The starting design is a nanobody of 119 residues, numbered sequentially along the chain. It is posed against a SMI1/KNR4 family protein from Bacillales, using its three CDR loops and part of its framework. All structures here are computed, and each verdict on binding comes from scoring the interfaces of those predicted structures, not from a measurement.

Target sequence: MRGKKFPRELKQFYNEIGYGFVCKSIESRFNRIMGPGSVLDFINGEDIYLDDIRLDHYTDENELVFYEVSELSCLVMNLDEEDTDGCCPIYYEGDLIANSLEDFLRKMNRNPNYYLKK
Starting nanobody: EVQLVESGGGVVQPGGSLRLSCAASGSISGFNVLAWYRQAPGKQRELVALIFSSGRTYSADSVKGRFTISRVNAKDTVYLQMNSLRPEDTALYYCYMERGGDSGLGFYWGQGTLVTVSS

Here is the predicted structure of the unmutated complex.
């Protein structure tokens, strides 16, 4: 890996649960937890991410891109802030949105239409 | 619940200029990604330009140097300045915004404003 490590919580998630699409909303065609291969491909600018416009924006070595919000943006884990339980806080463009992957998934699962209709 | 309304489209001659506006019904200071898309007849929708909350911008290669995205938070408005317009810029232009929050992520689209470049 190019100087980035998977936090322990993320490794456990990959091993025990998997990865893939999170939301059922037809208006959000992404909302995807990237698999470990995709995370590495994004870091390296390879495969499906070759010439991806997000590569020039997500360049911080202390952040790990693990989730595709849209064709324009991603969520990152802050690797400098990994706690003793192996959890990293999750940020969306500088805004803290969850204290761990589990916290993020619990929030997302609680209301599958949270961003739209109400 | 946030509504986006585009304006400023119209008919213009090649080489002309237009400024598109996207007014939000609420504050845009909480939005993290703001963008303009376009869709020409018979084509897929494509990204034209985007601006992140950091102020960093991107423009598609087809419009680079000619189109500039900007935001004015005090007016809750995103702009697209379009210069040196060409017939191939003819399209329906859409405003798009994203934000995060305690309940997750939100995605918002406008209804579009038509730009026609012809003599």
């Amino acid at each position: 890996m190019r100087g980035k490590k998977f936090p322990r919580e993320l490794k456990q998630f990959y091993n025990e649960i998997g990865y893939g699409f999170v939301c059922k909303s037809i208006e959000s065609r992404f909302n995807r937890i990237m698999g470990p291969g995709s995370v590495l491909d994004f870091i390296n600018g390879e495969d499906i991410y070759l010439d991806d416009i997000r590569l020039d924006h997500y360049t911080d070595e202390n952040e790990l891109v693990f989730y595709e919000v849209s064709e324009l943006s991603c969520l990152v884990m802050n690797l400098d802030e990994e706690d003793t339980d192996g959890c990293c806080p999750i940020y969306y463009e500088g805004d803290l949105i969850a204290n761990s992957l589990e916290d993020f998934l619990r929030k997302m699962n609680r209301n599958p239409n949270y961003y739209l209709k109400k | 619940e946030v509504q986006l309304v585009e304006s400023g489209g119209g008919v213009v001659q090649p080489g002309g200029s237009l400024r598109l506006s996207c007014a939000a019904s609420g504050s845009i200071s909480g939005f993290n990604v703001l963008a303009w898309y376009r869709q020409a007849p018979g084509k897929q929708r494509e990204l034209v330009a985007l601006i992140f909350s950091s102020g960093r911008t991107y423009s598609a290669d087809s419009v680079k140097g000619r189109f500039t995205i900007s935001r004015v938070n005090a007016k809750d408005t995103v702009y697209l300045q379009m210069n040196s317009l060409r017939p191939e810029d003819t399209a329906l232009y859409y405003c798009y915004m994203e934000r995060g929050g305690d309940s997750g992520l939100g995605f918002y689209w406008g209804q579009g404003t038509l730009v026609t470049v012809s003599s």

At the center of the modelled interface is the target's Leu72, ringed by the binder's Val33, Tyr37, Leu47, Leu50 and Tyr96. On one side, CDR2 reaches a helix: Phe52 packs on His57 and Glu93, Tyr58 on Ile53, and Arg56 on Asp56 and His57. On the other, CDR1's Asn32 hydrogen-bonds to Asp95 and the backbone of Tyr92, while CDR3's Glu98 hydrogen-bonds to Ser70, Ser73 and Tyr92. Leu105 and Phe107, also in CDR3, lie on Val69. Each candidate below is compared with the parent, the best design so far.

The first candidate carries Leu50Gly+Leu105Pro. Leu50 packs on the target's Leu72, and Leu105 on Val69 and Tyr92. The calculation finds the pair harmless, with a ranking about level with the parent, which stays in place. Gly50 has no steady contact and Pro105 only grazes Asn113, Leu116 and Lys117. Phe52 now packs on Leu72, which may partly make up for the lost leucine.

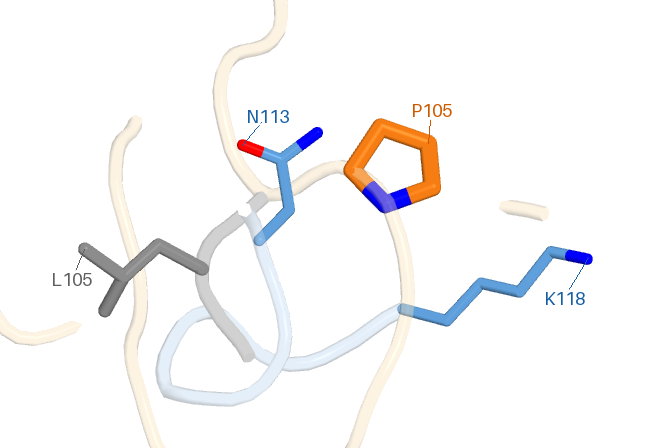
Leu105Pro, with the old side chain gray, the new one orange and the target's Asn113 and Lys118 blue. Only one of the repeated predictions is pictured each time, with dashes for its possible hydrogen bonds; the discussion ignores those that don't recur across predictions.

The next candidate combines Asn32Val+Leu34Met+Phe52Tyr+Leu105Ile. Asn32 brings its hydrogen bonds to the Tyr92 backbone and Asp95, Phe52 its packing on His57 and Glu93, and Leu105 its packing on Val69 and Tyr92; Leu34 touches nothing on the target. Together the mutations are predicted to be advantageous, and this becomes the parent. Val32 keeps only packing, on Tyr92 and Glu93. Tyr52 packs on His57 and hydrogen-bonds to the backbone of Leu72, while Ile105 adds Tyr115 to its packing and pairs backbone to backbone with Tyr115 and Lys117. The new contacts of Tyr52 and Ile105 probably outweigh what Asn32 gave up, though the shares cannot be separated.

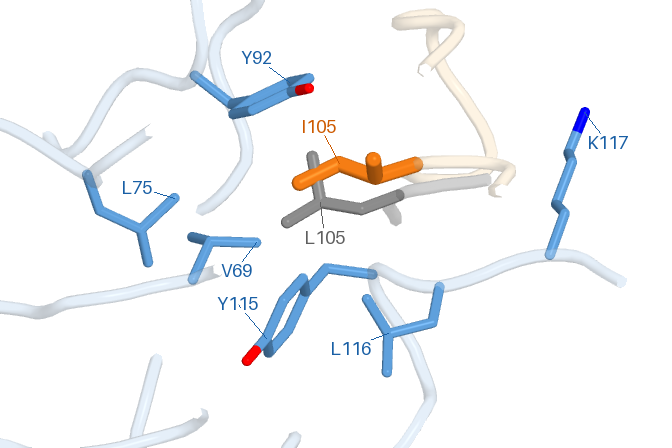
Leu105Ile beside the target's Val69, Leu75, Tyr92, Tyr115, Leu116 and Lys117.

Tyr52Ser+Tyr96Trp+Gly100Ala+Ile105Arg follows. It alters the new Tyr52 and Ile105, along with Tyr96, which packs on Leu72, and Gly100, which lies near Tyr92 and Asp95. This candidate ranks far lower, and the parent is kept. The model yields no pose reliable enough to read contacts from. One plausible factor is Arg105, which puts a charge where Ile105 had packed on Val69.

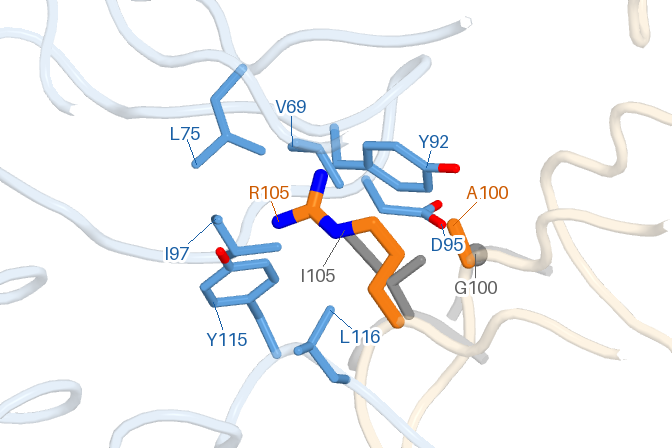
Ile105Arg and Gly100Ala beside the target's Val69, Leu75, Tyr92, Asp95, Ile97, Tyr115 and Leu116.

Tyr52Leu+Tyr58Arg+Tyr96Val replaces three tyrosines: Tyr52 on His57 and the Leu72 backbone, Tyr58 on Ile53, and Tyr96 on Leu72. The calculation strongly disfavors the set, so the parent stands. Again the predicted pose is too uncertain to interpret. Leucine and valine have neither the aromatic ring nor the hydroxyl of tyrosine, which may be part of the problem.

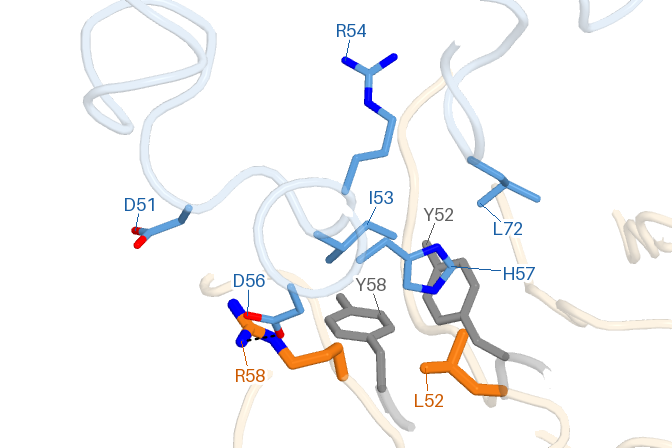
Tyr52Leu and Tyr58Arg beside the target's Asp51, Ile53, Arg54, Asp56, His57 and Leu72.

In Leu50Ile+Tyr52Leu+Ser103Asp+Phe107Trp, Leu50 starts on Leu72, Tyr52 on His57 and the Leu72 backbone, Ser103 at the edge near Tyr114 and Lys117, and Phe107 on Val69 and Leu116. The combination is predicted to be severely damaging and is dropped. No trustworthy contacts emerge, so they cannot show which change matters; losing Tyr52's hydrogen bond is one candidate cause.

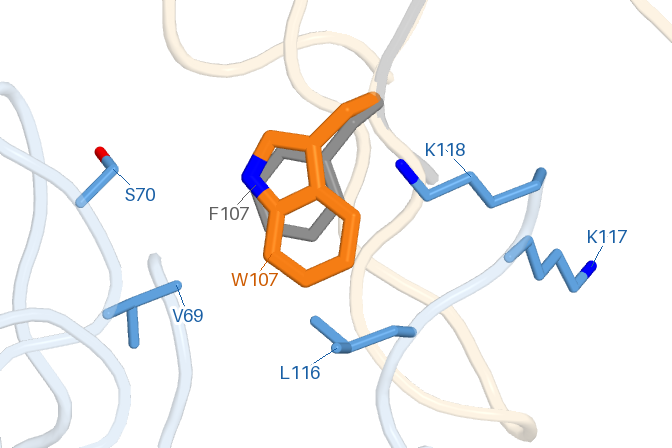
Phe107Trp beside the target's Val69, Ser70, Leu116, Lys117 and Lys118.

Met34Val+Tyr52Phe+Gly101Thr makes a closer comparison at position 52, since phenylalanine is tyrosine without its hydroxyl. Met34 has no steady target contact, and Gly101 only brushes Asp95. The candidate ranks lower, though not drastically so, and the parent remains. Phe52 still packs on His57, and on Glu93 too, but the hydrogen bond to the Leu72 backbone is gone. The whole pose shifts: Arg56 gains a salt bridge with Glu93, while Tyr37 loses its contacts with Glu71. The missing hydroxyl fits the decline, but the other two mutations may contribute.

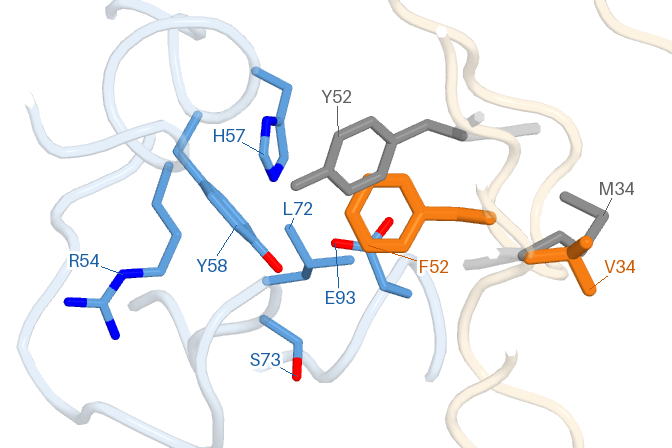
Tyr52Phe and Met34Val beside the target's Arg54, His57, Tyr58, Leu72, Ser73 and Glu93.

Val32Ser+Tyr52Val+Gly104Val+Phe107Leu changes Val32 on Tyr92 and Glu93, Tyr52 on His57 and the Leu72 backbone, Gly104 near Tyr114, Tyr115 and Lys117, and Phe107 on Val69 and Leu116. Its ranking falls far below the parent's, which is retained. The interface cannot be read with confidence. Two aromatic side chains disappear at once, a likely loss of packing.

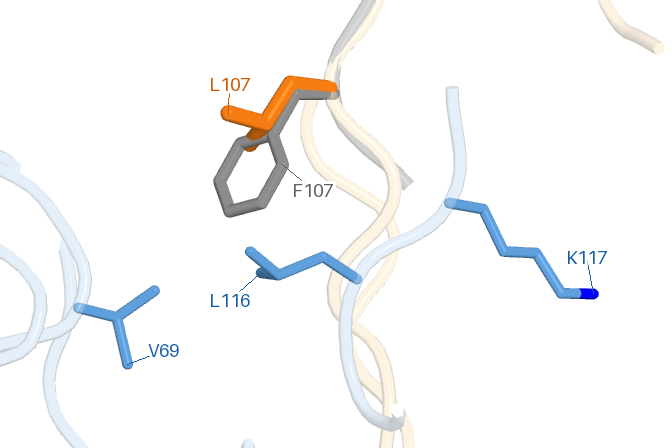
Phe107Leu beside the target's Val69, Leu116 and Lys117.

With Val32Arg+Leu50Val+Arg99Gly, the starting points are Val32 packed on Tyr92 and Glu93, Leu50 on Leu72, and Arg99 lightly touching Tyr92. The calculation favors this candidate, and it becomes the parent. Arg32 keeps the packing and adds a salt bridge with Asp95, Val50 still covers Leu72, and Gly99 stays near Tyr92. Elsewhere, Leu47 reaches Ile53 and Tyr58 reaches Asp56. An arginine suits this acidic edge, which probably helps, but the gain belongs to the three mutations together.

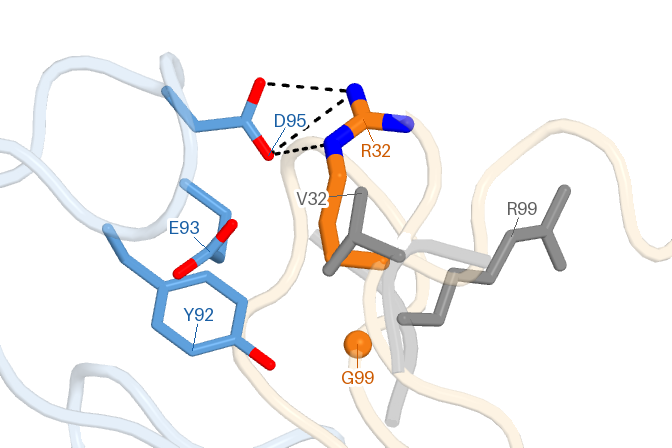
Val32Arg and Arg99Gly beside the target's Tyr92, Glu93 and Asp95.

Arg32His+Tyr52Phe+Tyr58Phe+Glu98Leu touches four polar anchors of the new parent: Arg32's salt bridge with Asp95, Tyr52's hydrogen bond to the Leu72 backbone, Tyr58's to the Asp56 backbone, and Glu98's to Ser70, Ser73 and Tyr92. It is predicted to be very harmful, and the parent is unchanged. No dependable pose results. The three nonpolar replacements cannot make those side-chain hydrogen bonds, which is a reasonable explanation.

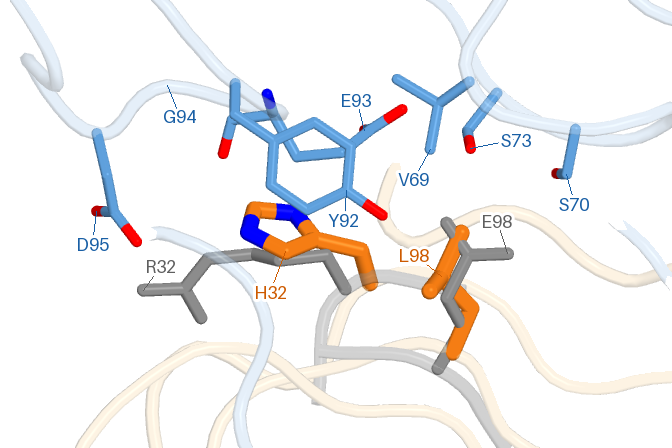
Glu98Leu and Arg32His beside the target's Val69, Ser70, Ser73, Tyr92, Glu93, Gly94 and Asp95.

Tyr52Glu+Tyr58Arg+Glu98Asp works on three of the same contacts: Tyr52 also packs on His57 and Glu93, Tyr58 on Ile53, Asp56 and His57, and Glu98 on Tyr92. The candidate ranks far below the parent and goes no further. Its placement is too unsure to describe. Glu52 would bring a negative charge toward the target's Glu93, a probable source of repulsion.

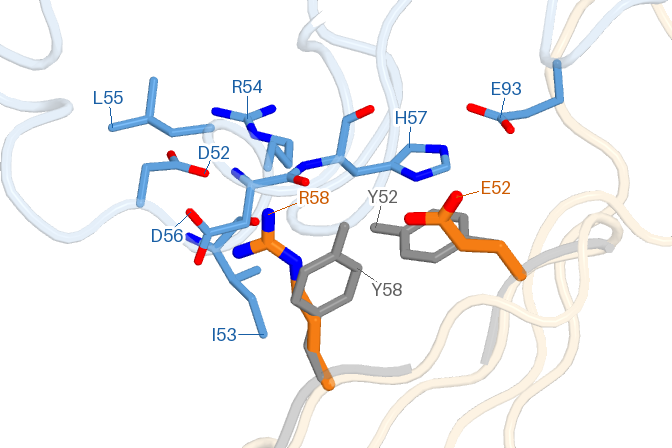
Tyr58Arg and Tyr52Glu beside the target's Asp52, Ile53, Arg54, Leu55, Asp56, His57 and Glu93.

Tyr52Asp+Tyr58Leu confines the changes to the two CDR2 tyrosines, with their packing and their hydrogen bonds to the backbones of Leu72 and Asp56. The pair is strongly disfavored, leaving the parent as it was. This time the contacts are legible: Asp52 packs on His57 but sits close to Glu93, a like charge, and Leu58 keeps Ile53 and Asp56 while losing His57. Both tyrosine hydrogen bonds vanish, which together with the charge clash likely accounts for much of the drop.

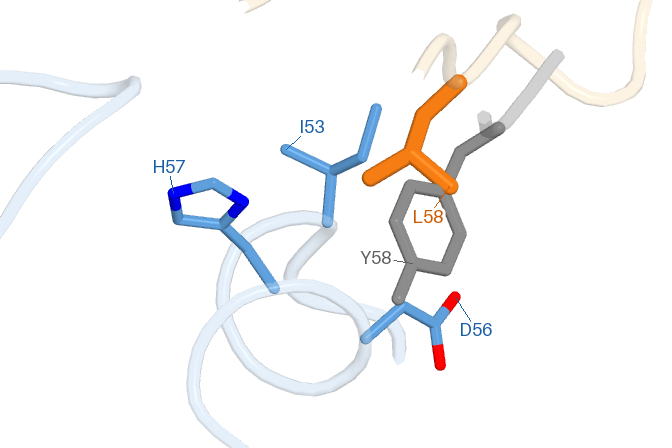
Tyr58Leu beside the target's Ile53, Asp56 and His57.

Arg32Lys+Glu98Asn+Ile105Met changes the salt bridge with Asp95, the hydrogen bonds to Ser70, Ser73 and Tyr92, and Ile105, which packs on Tyr92, Tyr115 and Leu116 and pairs through its backbone with Tyr115 and Lys117. The prediction is heavily damaging, and the parent holds. There is no reliable pose to compare. Lys32 keeps the positive charge, so charge loss there is not the explanation; Asn98, shorter and uncharged, may serve the serines less well.

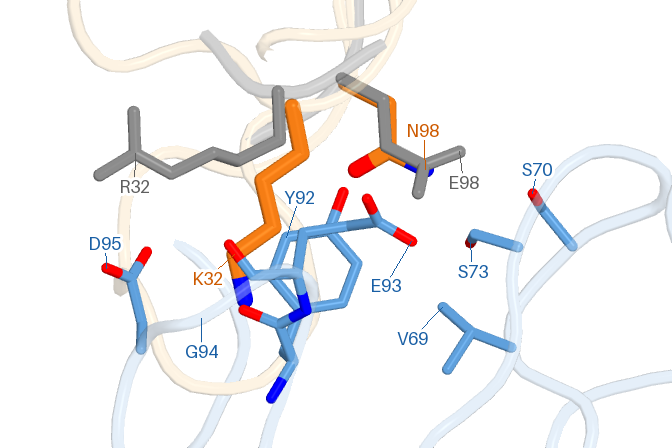
Arg32Lys and Glu98Asn beside the target's Val69, Ser70, Ser73, Tyr92, Glu93, Gly94 and Asp95.

Tyr52Phe+Tyr58Phe+Glu98Asp+Phe107Tyr removes both CDR2 hydroxyls, shortens the acid at 98, and adds a hydroxyl to Phe107, which packs on Val69 and Leu116. It ranks far lower, so the parent carries on. Phe52 and Phe58 still pack on the helix, without hydrogen bonds. Asp98 forms a salt bridge with Arg29 in place of Glu98's hydrogen bonds, and Tyr107 swaps Val69 for Arg29. The lost polar contacts are the likeliest common thread.

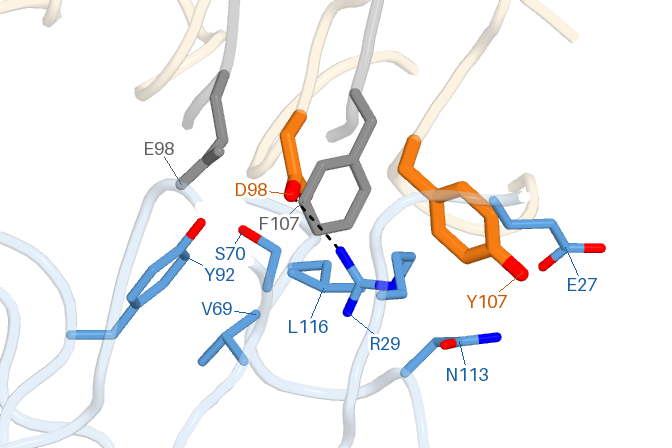
Glu98Asp and Phe107Tyr beside the target's Glu27, Arg29, Val69, Ser70, Tyr92, Asn113 and Leu116.

Arg32Ser+Val33Trp+Ser103Tyr alters the Asp95 salt bridge, Val33's packing on Leu72, and Ser103's faint contact with Tyr114 and Lys118. The calculation judges it very harmful, and the parent stays. Ser32 hydrogen-bonds to Tyr92 but no longer reaches Asp95; Trp33 still packs on Leu72, yet Tyr37 leaves that leucine and Glu98 loses Ser70. The bulk of tryptophan may be crowding its neighbors.

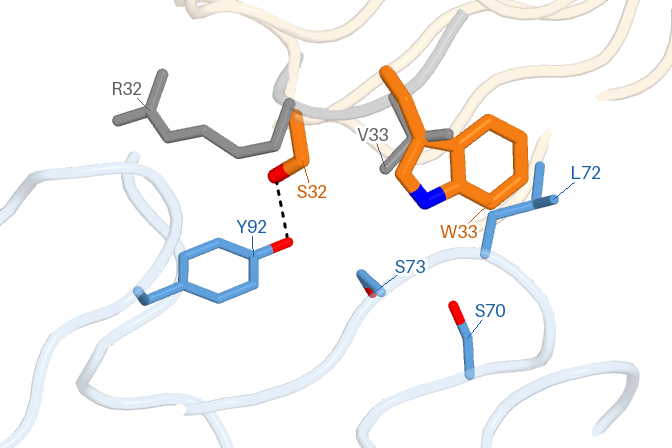
Arg32Ser and Val33Trp beside the target's Ser70, Leu72, Ser73 and Tyr92.

Val33Lys+Tyr52Gln+Tyr58Arg again starts from Val33 on Leu72 and the two hydrogen-bonding tyrosines. This candidate is predicted to be badly damaging, and nothing is carried forward. Its contacts cannot be trusted. Lys33 would place a charge against the nonpolar Leu72, which is probably costly.

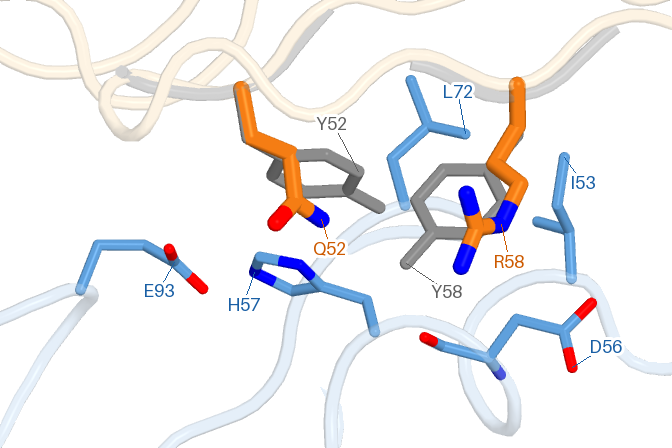
Tyr58Arg and Tyr52Gln beside the target's Ile53, Asp56, His57, Leu72 and Glu93.

Tyr52Ser+Tyr58Glu takes the same two tyrosines from their places on His57, Glu93, Ile53 and Asp56. The candidate ranks lower, by a plain rather than a large margin, and the parent is kept. Ser52 scarcely meets His57 and Glu93, and Glu58 packs on Ile53 and Asp56 with its charge close to that of Asp56. Arg32 finds new hydrogen bonds to the backbones of Tyr115 and Leu116, but these seem not to offset the weakened CDR2 contacts.

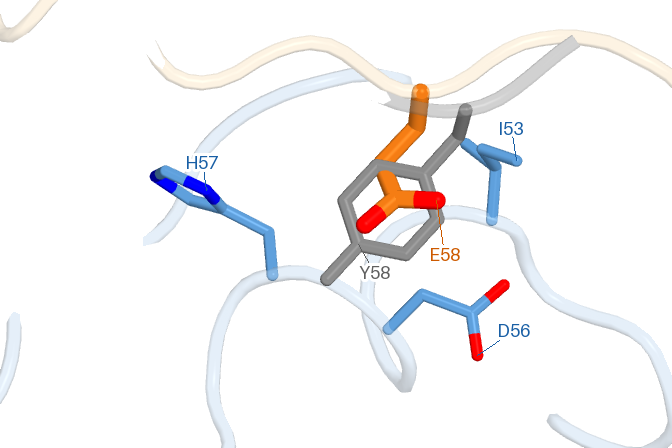
Tyr58Glu beside the target's Ile53, Asp56 and His57.

Ile105Leu+Phe107Val alters CDR3 alone, where Ile105 packs on Tyr92, Tyr115 and Leu116 with backbone pairing to Tyr115 and Lys117, and Phe107 packs on Val69 and Leu116. The two mutations are predicted to be helpful, and the candidate becomes the parent. Leu105 now packs on Ile26 and its backbone hydrogen-bonds to Arg29, Val107 packs on Arg29, and Gly100 pairs backbone to backbone with Leu116. The smaller Val107 may let the loop settle differently, though the contacts alone do not prove it.

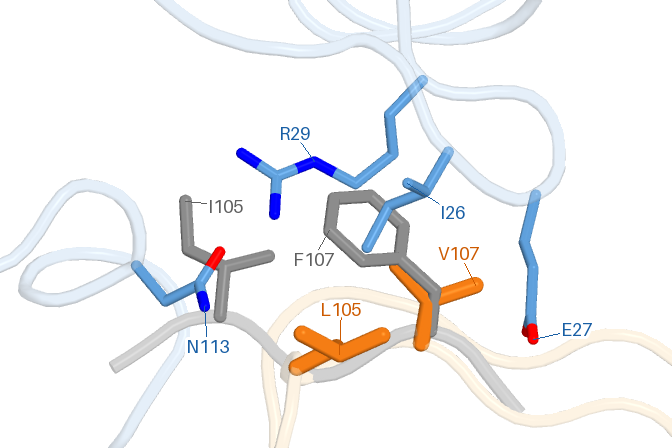
Ile105Leu and Phe107Val beside the target's Ile26, Glu27, Arg29 and Asn113.

That last parent is the best design overall. It ranks far above the starting nanobody, and its predicted interface is confident.

Final nanobody: EVQLVESGGGVVQPGGSLRLSCAASGSISGFRVMAWYRQAPGKQRELVAVIYSSGRTYSADSVKGRFTISRVNAKDTVYLQMNSLRPEDTALYYCYMEGGGDSGLGVYWGQGTLVTVSS

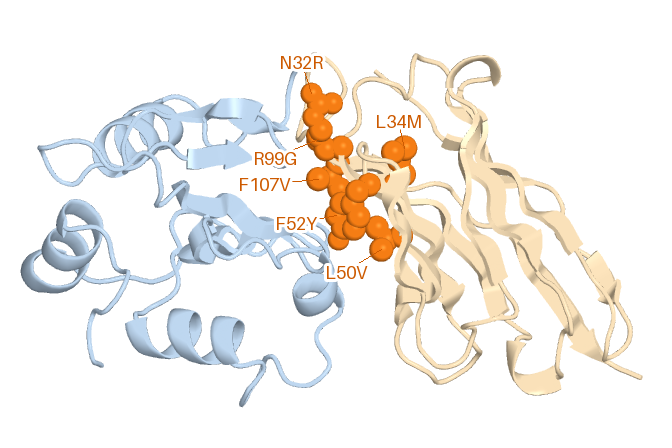
The whole final complex, with the target pale blue, the binder pale orange, and the side chains that differ from the start shown as orange spheres.

What the predictions favor is a nonpolar center with polar anchors around it. Leu72 wants modest nonpolar side chains at 33 and 50, and Tyr96 beside them. Valine serves at both 33 and 50; tryptophan or lysine at 33 appears only in candidates that fall far behind. Position 50 is less strict, since glycine there, paired with a change at 105, costs little.

On the helix side, the predictions favor tyrosine at both 52 and 58, where a ring packs around His57 and a hydroxyl reaches a backbone. Every replacement of Tyr52 ranks lower, including phenylalanine, but always alongside other mutations. Position 58 changes only together with 52, so its own weight is unknown. Acidic residues at either position are best avoided, with Asp56 and Glu93 so near.

At the acidic edge, arginine at 32 suits Asp95; histidine, lysine and serine all appear in candidates that rank far lower, though never alone. Glutamate at 98 looks well matched to Ser70, Ser73 and Tyr92, and neither a shorter acid nor a neutral side chain replaces it in any favored design. In late CDR3, leucine at 105 and valine at 107 work as a pair against Ile26 and Arg29. Position 105 accepts several nonpolar residues in the right company, but arginine there is a poor bet. Since nearly every lesson comes from combined changes, single mutations at 52, 58 and 98 would be the most informative next test.